The target was the HicB-like antitoxin of toxin-antitoxin system domain-containing protein from Companilactobacillus mishanensis, possibly one domain of it. HicB antitoxins typically neutralize a partner toxin, HicA. The binder was a minibinder of 94 residues. All structures and all changes in binding described here were computed; none was measured.

Target sequence: MKAVYPVTMIKCDRDYSPYYINIPDFDFSFHAENIVDAMETARQNICKRIMKLNREGKVIPKSNSIIPTTYQSDIITLIDIDTDKYLNLPEKKRFKVMF

Starting design: SESFEGLPEELARHIPRMRRFARAFKKARSEEEQEDTVERYLGPIMKIMEEQDIELVVDVPDPLAPGMRVRVILTKVDGSVIWSMELIPEEELQ

Predicted starting complex, target first:
């Protein structure tokens, strides 16, 4: 499945992970060190969420090429995705710390 | 209670910093303060994680939503570490 979705970014005044990224169609936000990693992270997370929604028989957000002009953000871009490119993403070893 | 599942040595030596993070995070009065606390306390750990191909989850009570926990998820993507926060209900163990 191929689609596009808008992604917004704000550069914050922080020493670590200064970019705040929002993906409105999926109600997902994250922080990144640079724009390149932010874009790849957005693609991976959009594709994972689409595949999860599809497995659950839930409605997938329609492809959205409308660039919002009213957002307060430093960067607004369209991210193209292809779920076929992310079918076999390697699993990272996960460690959990609980407080 | 606290738990640490098979943490690699490179991260295990930083448990005291993660504990300080948890104490500071519990005092946050806004989402912006939560984000500032992550950046301040976990930022140096993100730099360590740049040399690892892992995901680290730091799970703490949410000071802004009683009965909820925040899962701070740190993941290496290519050359750097990204992070996000996920809100989850307190686990029922009884």
């Amino acid at each position: 499945m191929k689609a596009v979705y808008p992604v917004t970014m704000i550069k914050c005044d922080r020493d670590y992970s200064p970019y705040y990224i929002n993906i409105p169609d999926f109600d997902f936000s994250f922080h990144a060190e640079n724009i390149v990693d932010a874009m790849e992270t957005a693609r991976q997370n959009i594709c994972k969420r689409i595949m999860k929604l599809n497995r659950e028989g839930k409605v997938i957000p329609k492809s959205n090429s409308i660039i919002p002009t009213t957002y307060q953000s430093d960067i607004i871009t369209l991210i193209d995705i292809d779920t076929d490119k992310y079918l076999n993403l390697p699993e990272k070893k996960r460690f959990k710390v609980m407080f | 209670s606290e738990s640490f599942e098979g943490l690699p040595e490179e991260l295990a030596r930083h448990i005291p910093r993660m504990r300080r993070f948890a104490r500071a995070f519990k005092k946050a009065r806004s989402e912006e303060e939560q984000e500032d606390t992550v950046e301040r306390y976990l930022g140096p750990i993100m730099k360590i994680m740049e040399e690892q191909d892992i995901e680290l989850v730091v799970d703490v009570p949410d000071p802004l939503a009683p009965g909820m926990r925040v899962r701070v998820i740190l993941t290496k993507v290519d050359g750097s570490v990204i992070w996000s926060m996920e809100l989850i209900p307190e686990e029922e163990l009884q």

In the predicted complex, the binder's first strand ran alongside the target's C-terminal strand. Binder residues Glu55, Val57 and Asp59 made backbone-to-backbone hydrogen bonds with target residues Lys93, Phe95, Val97 and Phe99, while their side chains met target Arg94 and Lys96. The binder's N-terminal loop and first helix covered target Val97 and Phe99 with Phe4, Leu7, Met18 and Ala22. Its second helix brought Glu35, Asp36 and Glu39 to target Arg14, Asp15 and Tyr16. At the other edge, binder Trp83 paired through its backbone with target His31, and Ser80 bonded to target Asp37. This was the first working design.

Mutant 1: position 3

The first substitution was asparagine in place of Ser3, a residue in the N-terminal loop whose backbone bonded to the backbone of target Met98. The mutant was a far poorer predicted binder, and the working design stayed as it was. No reliable placement on the target was obtained, so no new contacts could be read. Both side chains are small and polar, and the contacts do not explain so large a loss.

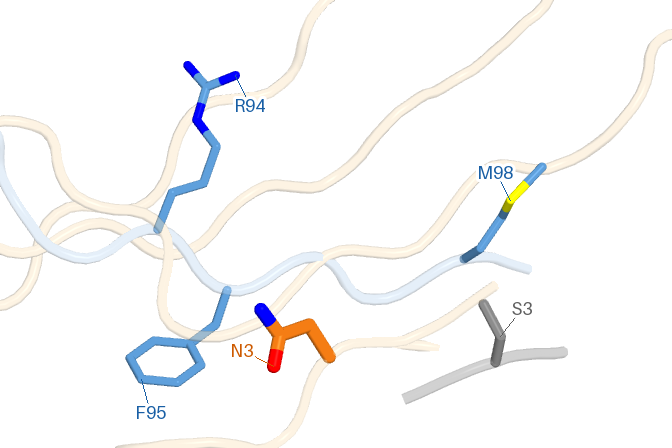
Asparagine in place of binder Ser3, laid onto the earlier design's pose, with the old side chain in gray, the new one in orange and target Arg94, Phe95 and Met98 in blue. The close-ups each come from a single predicted structure, whose polar contacts are dashed; some don't hold up in repeat predictions, and the text doesn't count them.

Mutant 2: positions 43, 55, 78 and 91

Four substitutions came together: alanine in place of Gly43, isoleucine in place of Glu55, asparagine in place of Asp78 and isoleucine in place of Glu91. Glu55 had formed a salt bridge with target Arg94; Gly43 lay at the fringe near target Tyr16, Asp78 sat close to the like-charged target Asp37, and Glu91 had no steady contact. The calculation strongly disfavored the set, which was dropped. The predicted pose was unreliable. Isoleucine cannot answer the charge of Arg94, which may have contributed, but the four effects were not separated.

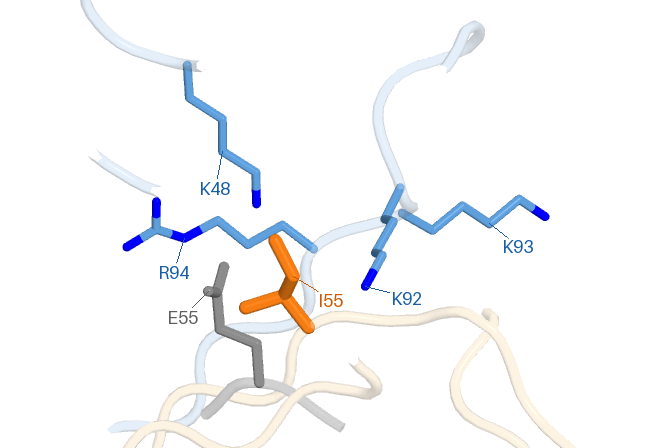
Isoleucine in place of binder Glu55, near target Lys48, Lys92, Lys93 and Arg94.

Mutant 3: positions 3, 57, 58 and 77

Next came valine in place of Ser3, isoleucine in place of Val57, and proline in place of both Val58 and Val77. Val57 lay in the first strand, bonded through its backbone to target Phe95 and Val97 and resting against Arg94 and Lys96. Val58 touched target Phe99, and Val77 lay at the margin of Asp37, Glu40 and Thr41. Together these changes were predicted to be severely damaging, and the working design was kept. The pose could not be trusted. Proline fits poorly within paired strands, so the two prolines are plausible culprits, though unproven ones.

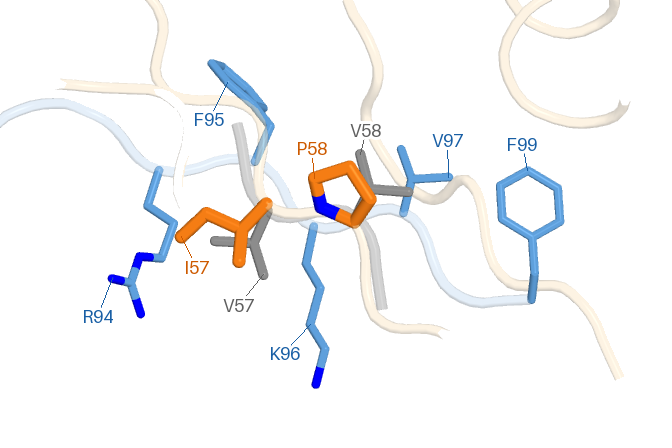
Isoleucine in place of binder Val57 and proline in place of Val58, laid onto the earlier design's pose, with target Arg94, Phe95, Lys96, Val97 and Phe99.

Mutant 4: positions 32, 55 and 77

This mutant carried glutamine in place of Glu32, glutamine in place of Glu55 and tryptophan in place of Val77. Glu32 had only slight contact with target Arg14; Glu55 and Val77 had the roles already described. It was a poorer predicted binder, by a plain margin, and was not carried forward. Gln55 kept its backbone bonds and hydrogen-bonded to target Arg94, but the salt bridge was gone. Trp77 spread over target Asp37, Glu40 and Gln44, while Ser80 lost its backbone bond to Asp37. The lost charge at position 55 may have mattered, as may the bulk at position 77.

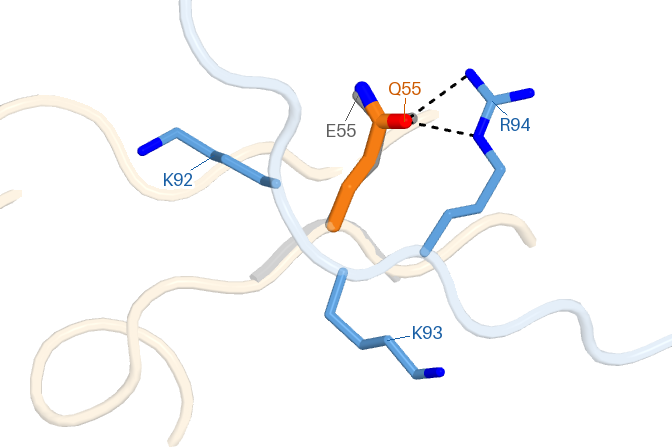
Glutamine in place of binder Glu55, with target Lys92, Lys93 and Arg94.

Mutant 5: positions 39, 60 and 79

Lysine replaced Glu39, leucine replaced Val60 and leucine replaced Gly79. Glu39, on the second helix, had lain against target Arg14 and Tyr16 and hydrogen-bonded to the backbone of Asp15 and Tyr16. Val60 had touched target Phe99, and Gly79 had grazed Asp37. The calculation disfavored the trio heavily, and the working design was unchanged. Lys39 now sat beside the like-charged target Arg14 without its former hydrogen bonds, and binder Glu35 lost its salt bridge to Arg14. Leu79 gained contacts with target Asn34, Val36 and Asp37. Repulsion between Lys39 and Arg14 is a likely part of the loss.

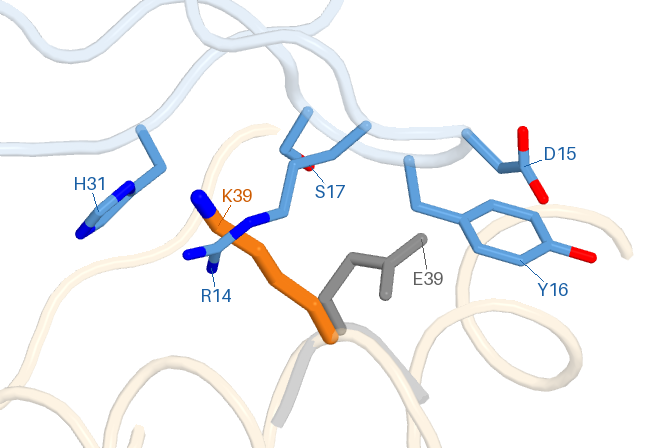
Lysine in place of binder Glu39, with target Arg14, Asp15, Tyr16, Ser17 and His31.

Mutant 6: positions 2, 22, 36 and 46

The substitutions were proline in place of Glu2, serine in place of Ala22, glutamic acid in place of Asp36 and phenylalanine in place of Met46. Glu2 and Ala22 both rested on target Phe99, Asp36 held a salt bridge with Arg14, and Met46 was marginal to Ser17. The result was a poorer predicted binder, and the working design stood. Pro2 and Ser22 still touched Phe99, but Glu36 no longer held its salt bridge and Phe46 had no steady contact. The longer acid may have suited Arg14 less well; the set does not isolate it.

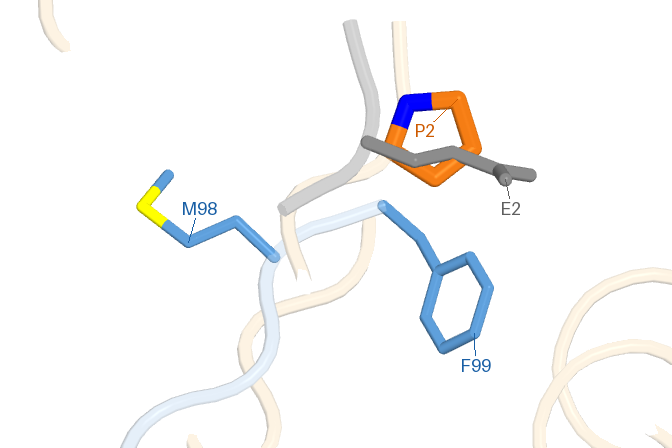
Proline in place of binder Glu2, with target Met98 and Phe99.

Mutant 7: positions 39, 55, 80 and 91

Tryptophan took the place of Glu39, Glu55 and Glu91, and tyrosine that of Ser80. Ser80, in the third strand, had touched target Glu33 and hydrogen-bonded to Asp37; Glu39 and Glu55 were the acids facing target Tyr16 and Arg94. The mutant was predicted to be badly damaging to binding and was set aside. Its pose was too uncertain to interpret. Large aromatic groups had replaced small or charged ones, which may have crowded the interface while removing the charge beside Arg94.

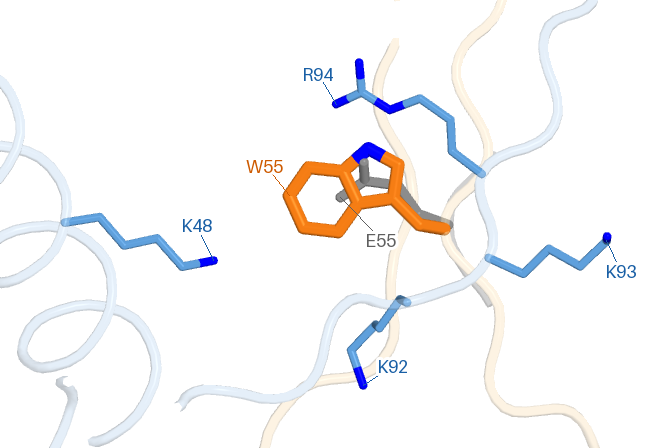
Tryptophan in place of binder Glu55, laid onto the earlier design's pose, with target Lys48, Lys92, Lys93 and Arg94.

Mutant 8: positions 35, 55 and 59

Here glutamine replaced Glu35, asparagine replaced Glu55 and glutamic acid replaced Asp59. Glu35 had formed a salt bridge with target Arg14 and touched His31. Asp59 had done the same with Lys96, besides pairing through its backbone with Val97 and Phe99. The mutant was a far poorer predicted binder, leaving the working design in place, and no dependable pose emerged. Two of the three changes removed a negative charge facing an arginine, a reasonable but unisolated explanation.

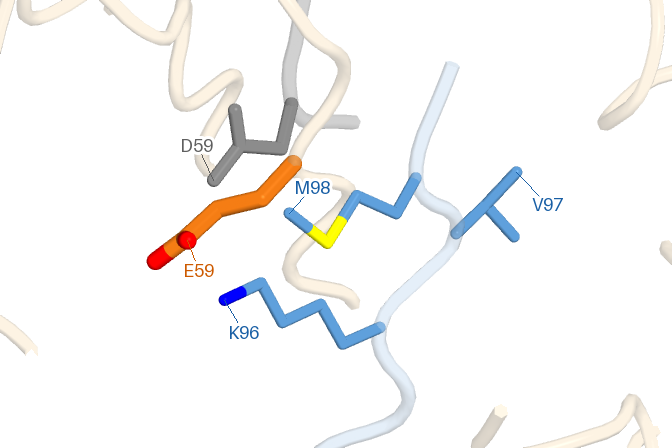
Glutamic acid in place of binder Asp59, laid onto the earlier design's pose, with target Lys96, Val97 and Met98.

Mutant 9: positions 3, 82 and 84

Asparagine in place of Ser3 returned, now with valine in place of Ile82 and asparagine in place of Ser84. In the third strand, Ile82 had rested on target Ala32 and Thr41, and Ser84 on Phe28 and Phe30. This combination was favored by the calculation and became the working design. Asn3 kept the backbone bond to target Met98, Val82 added contact with Phe30, and Asn84 held the same two phenylalanines. Since Asn3 alone had fared badly, the gain probably depended on one or both of the strand changes, but which one remains unknown.

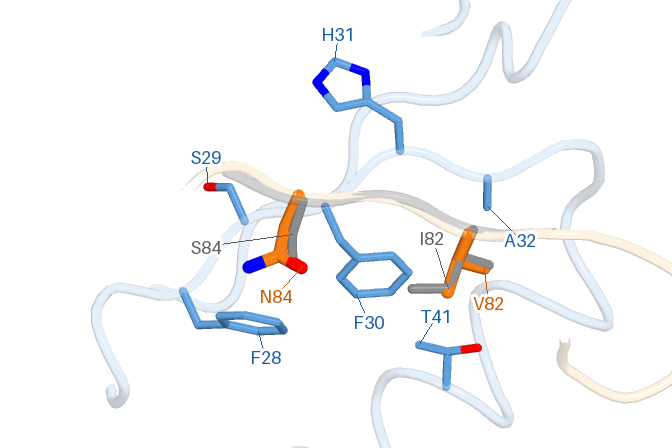
Valine in place of binder Ile82 and asparagine in place of Ser84, with target Phe28, Ser29, Phe30, His31, Ala32 and Thr41.

Mutant 10: position 39

A single substitution followed: aspartic acid in place of Glu39, which touched target Arg14 and Tyr16 and bonded to the backbone of Asp15 and Tyr16. It was predicted to be advantageous, and the mutant became the working design. Asp39 kept these contacts and added a hydrogen bond to the backbone of target Ser17, while binder Trp83 also bonded to Ser17. The shorter acid apparently suited this site better, even with target Asp15 still close by.

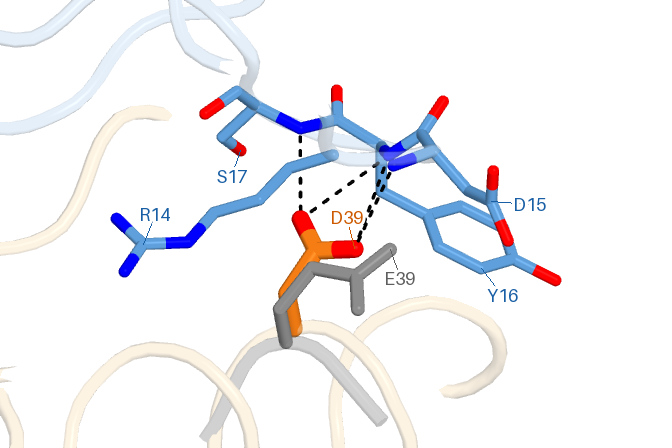
Aspartic acid in place of binder Glu39, with target Arg14, Asp15, Tyr16 and Ser17.

Mutant 11: position 73

Methionine in place of Ile73 altered the second strand, at a residue with only fleeting contact with target Arg94. The calculation disfavored it strongly, and the working design was retained. No trustworthy pose was found. With so little contact to lose, the interface does not explain the result; an effect on the binder's own fold is possible but was not shown.

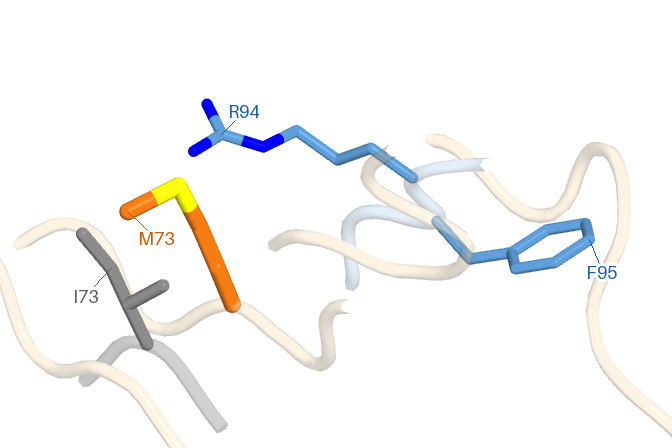
Methionine in place of binder Ile73, laid onto the earlier design's pose, with target Arg94 and Phe95.

Mutant 12: positions 22, 56, 78 and 80

Glutamic acid replaced Ala22, lysine replaced Leu56, leucine replaced Asp78 and glycine replaced Ser80. Ala22 had rested on target Phe99, Leu56 on Phe95, and Ser80 on Glu33 with hydrogen bonds to Asp37; Asp78 lay near Asp37. The combination was predicted to be highly damaging and was not kept. Its placement was unreliable. Charged side chains had replaced nonpolar ones facing two phenylalanines, which may account for part of the loss.

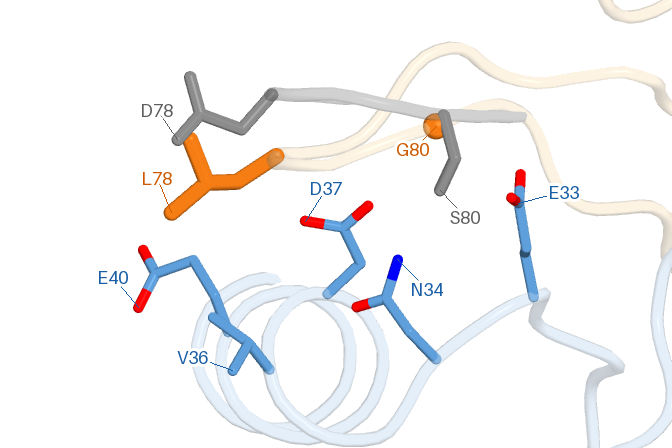
Glycine in place of binder Ser80 and leucine in place of Asp78, laid onto the earlier design's pose, with target Glu33, Asn34, Val36, Asp37 and Glu40.

Mutant 13: positions 22, 27, 35 and 78

Lysine in place of Ala22 was joined by arginine in place of Lys27, alanine in place of Glu35 and glycine in place of Asp78. Ala22 touched target Phe99, Lys27 touched nothing steadily, Glu35 held a salt bridge with Arg14, and Asp78 faced the like charge of Asp37. The mutant was a better predicted binder and became the working design. Lys22 stayed on Phe99, Ala35 kept only traces of contact with Arg14 and His31, and binder Val77 now reached target Glu40 and Thr41. Relief of repulsion at Asp37 may have helped, although asparagine and leucine at position 78 had removed the same charge within losing sets.

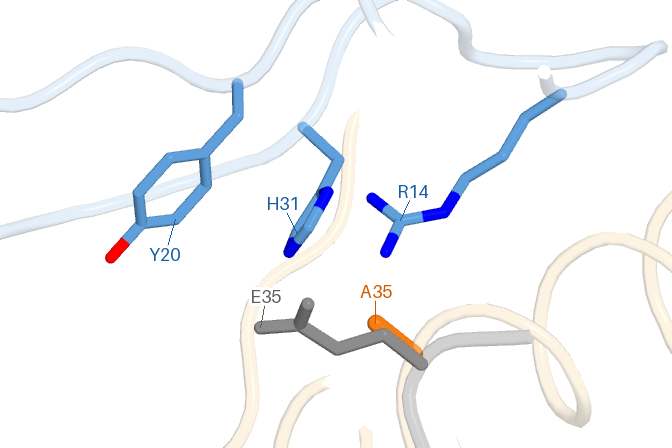
Alanine in place of binder Glu35, with target Arg14, Tyr20 and His31.

Mutant 14: positions 4, 18 and 93

Three nonpolar residues were exchanged: methionine in place of Phe4, phenylalanine in place of Met18 and phenylalanine in place of Leu93. Phe4 and Met18 both covered target Val97 and Phe99, while Leu93 touched Met98. This was a far poorer predicted binder, and the working design remained. The binder shifted on the target: Met4 lost Phe99, Phe18 lost steady contact altogether, and Lys22 also left Phe99. Equal greasiness evidently did not guarantee an equal fit, though no single change can be blamed.

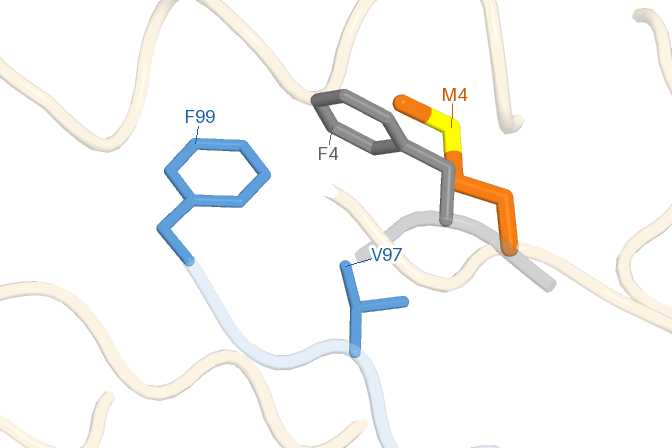
Methionine in place of binder Phe4, with the old binder laid onto the new pose and target Val97 and Phe99 shown.

Mutant 15: positions 44, 53 and 55

Alanine replaced Pro44, asparagine replaced Asp53 and lysine replaced Glu55. Pro44 had rested on target Tyr16, Asp53 had formed a salt bridge with Lys92, and Glu55 had done so with Arg94. The calculation disfavored the set by a wide margin, so it was discarded, and the predicted pose was not dependable. Removing one negative charge and reversing another beside a basic stretch of the target probably weakened the attraction.

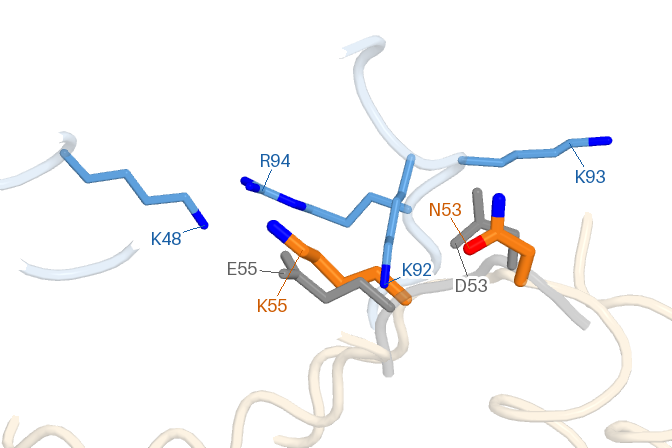
Lysine in place of binder Glu55 and asparagine in place of Asp53, with target Lys48, Lys92, Lys93 and Arg94.

Mutant 16: position 75

Serine was placed in the second strand in place of Thr75, which hydrogen-bonded to target Lys92. The substitution was predicted to be tolerated, with binding about the same, and the working design kept its threonine. Ser75 made the same hydrogen bond, consistent with the hydroxyl group common to both residues.

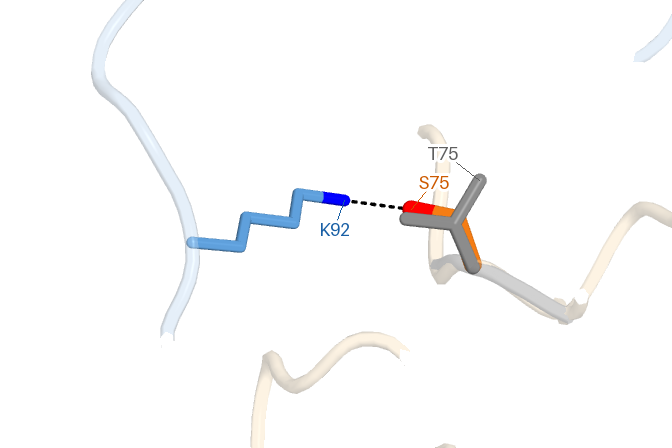
Serine in place of binder Thr75, with target Lys92.

Mutant 17: position 2

Aspartic acid in place of Glu2 shortened an acidic side chain in the N-terminal loop that rested on target Phe99. Predicted binding was essentially unchanged, and Glu2 stayed in the working design. Asp2 still touched Phe99, and the charge was the same, which fits the neutral result.

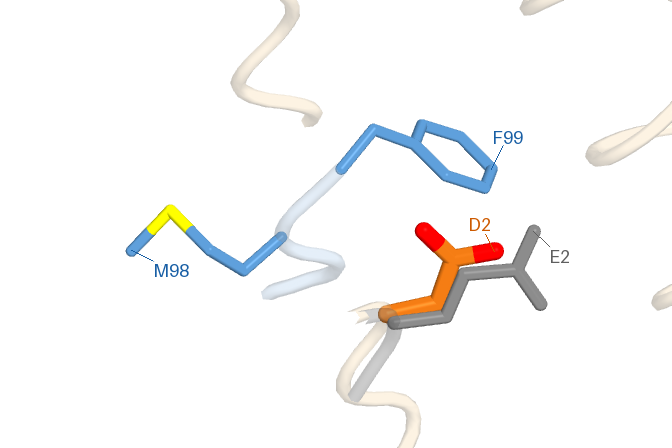
Aspartic acid in place of binder Glu2, with target Met98 and Phe99.

The best design

Mutant 13 was the best of the series, and a far better predicted binder than the starting design. It carried Asn3, Lys22, Arg27, Ala35, Asp39, Gly78, Val82 and Asn84.

Final design: SENFEGLPEELARHIPRMRRFKRAFKRARSEEEQADTVDRYLGPIMKIMEEQDIELVVDVPDPLAPGMRVRVILTKVGGSVVWNMELIPEEELQ

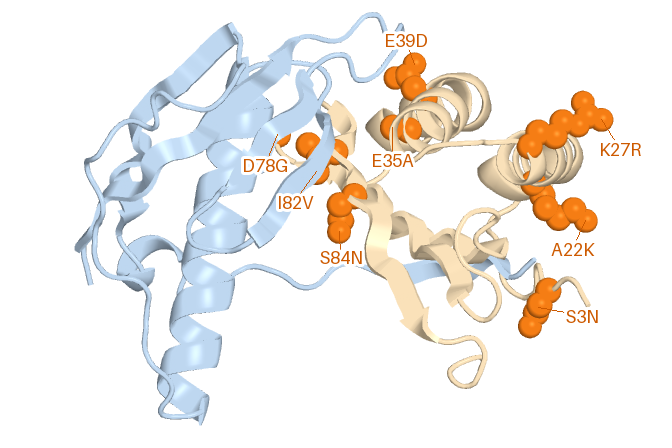
The whole final complex, with the target in pale blue, the binder in pale orange and the side chains that differ from the start as orange spheres.

What this target wants from a binder

The predictions favored a first strand that paired with the target's C-terminal strand and presented acids to its basic side chains. Glu55 faced Arg94, Asp59 faced Lys96 and Asp53 faced Lys92. Every replacement tried at these positions belonged to a losing set, so keeping the acids is the prudent choice, though none was tested alone. Between them, Leu56 offered target Phe95 a nonpolar surface, and proline in this strand is best avoided.

Around target Val97 and Phe99, the predictions favored keeping Phe4 and Met18. Position 22 accepted lysine in a winning set, whereas serine and glutamic acid appeared in losing ones. Near target Arg14, Tyr16 and Ser17, a short acid at position 39 had the clearest support, because it was tested alone; lysine and tryptophan there came only in losing sets. Asp36 supplied the remaining salt bridge to Arg14, and Glu35 proved dispensable in company.

Along the third strand, small side chains were favored: Ser80 beside Asp37, Val82 against Ala32 and Thr41, and Asn84 against Phe28 and Phe30. Glycine at position 78 avoided a negative charge near Asp37. Ile73 was best left alone despite its scant contact, while positions 2 and 75 accepted close relatives. Asparagine at position 3 should be judged only in context, since it failed alone and succeeded in company.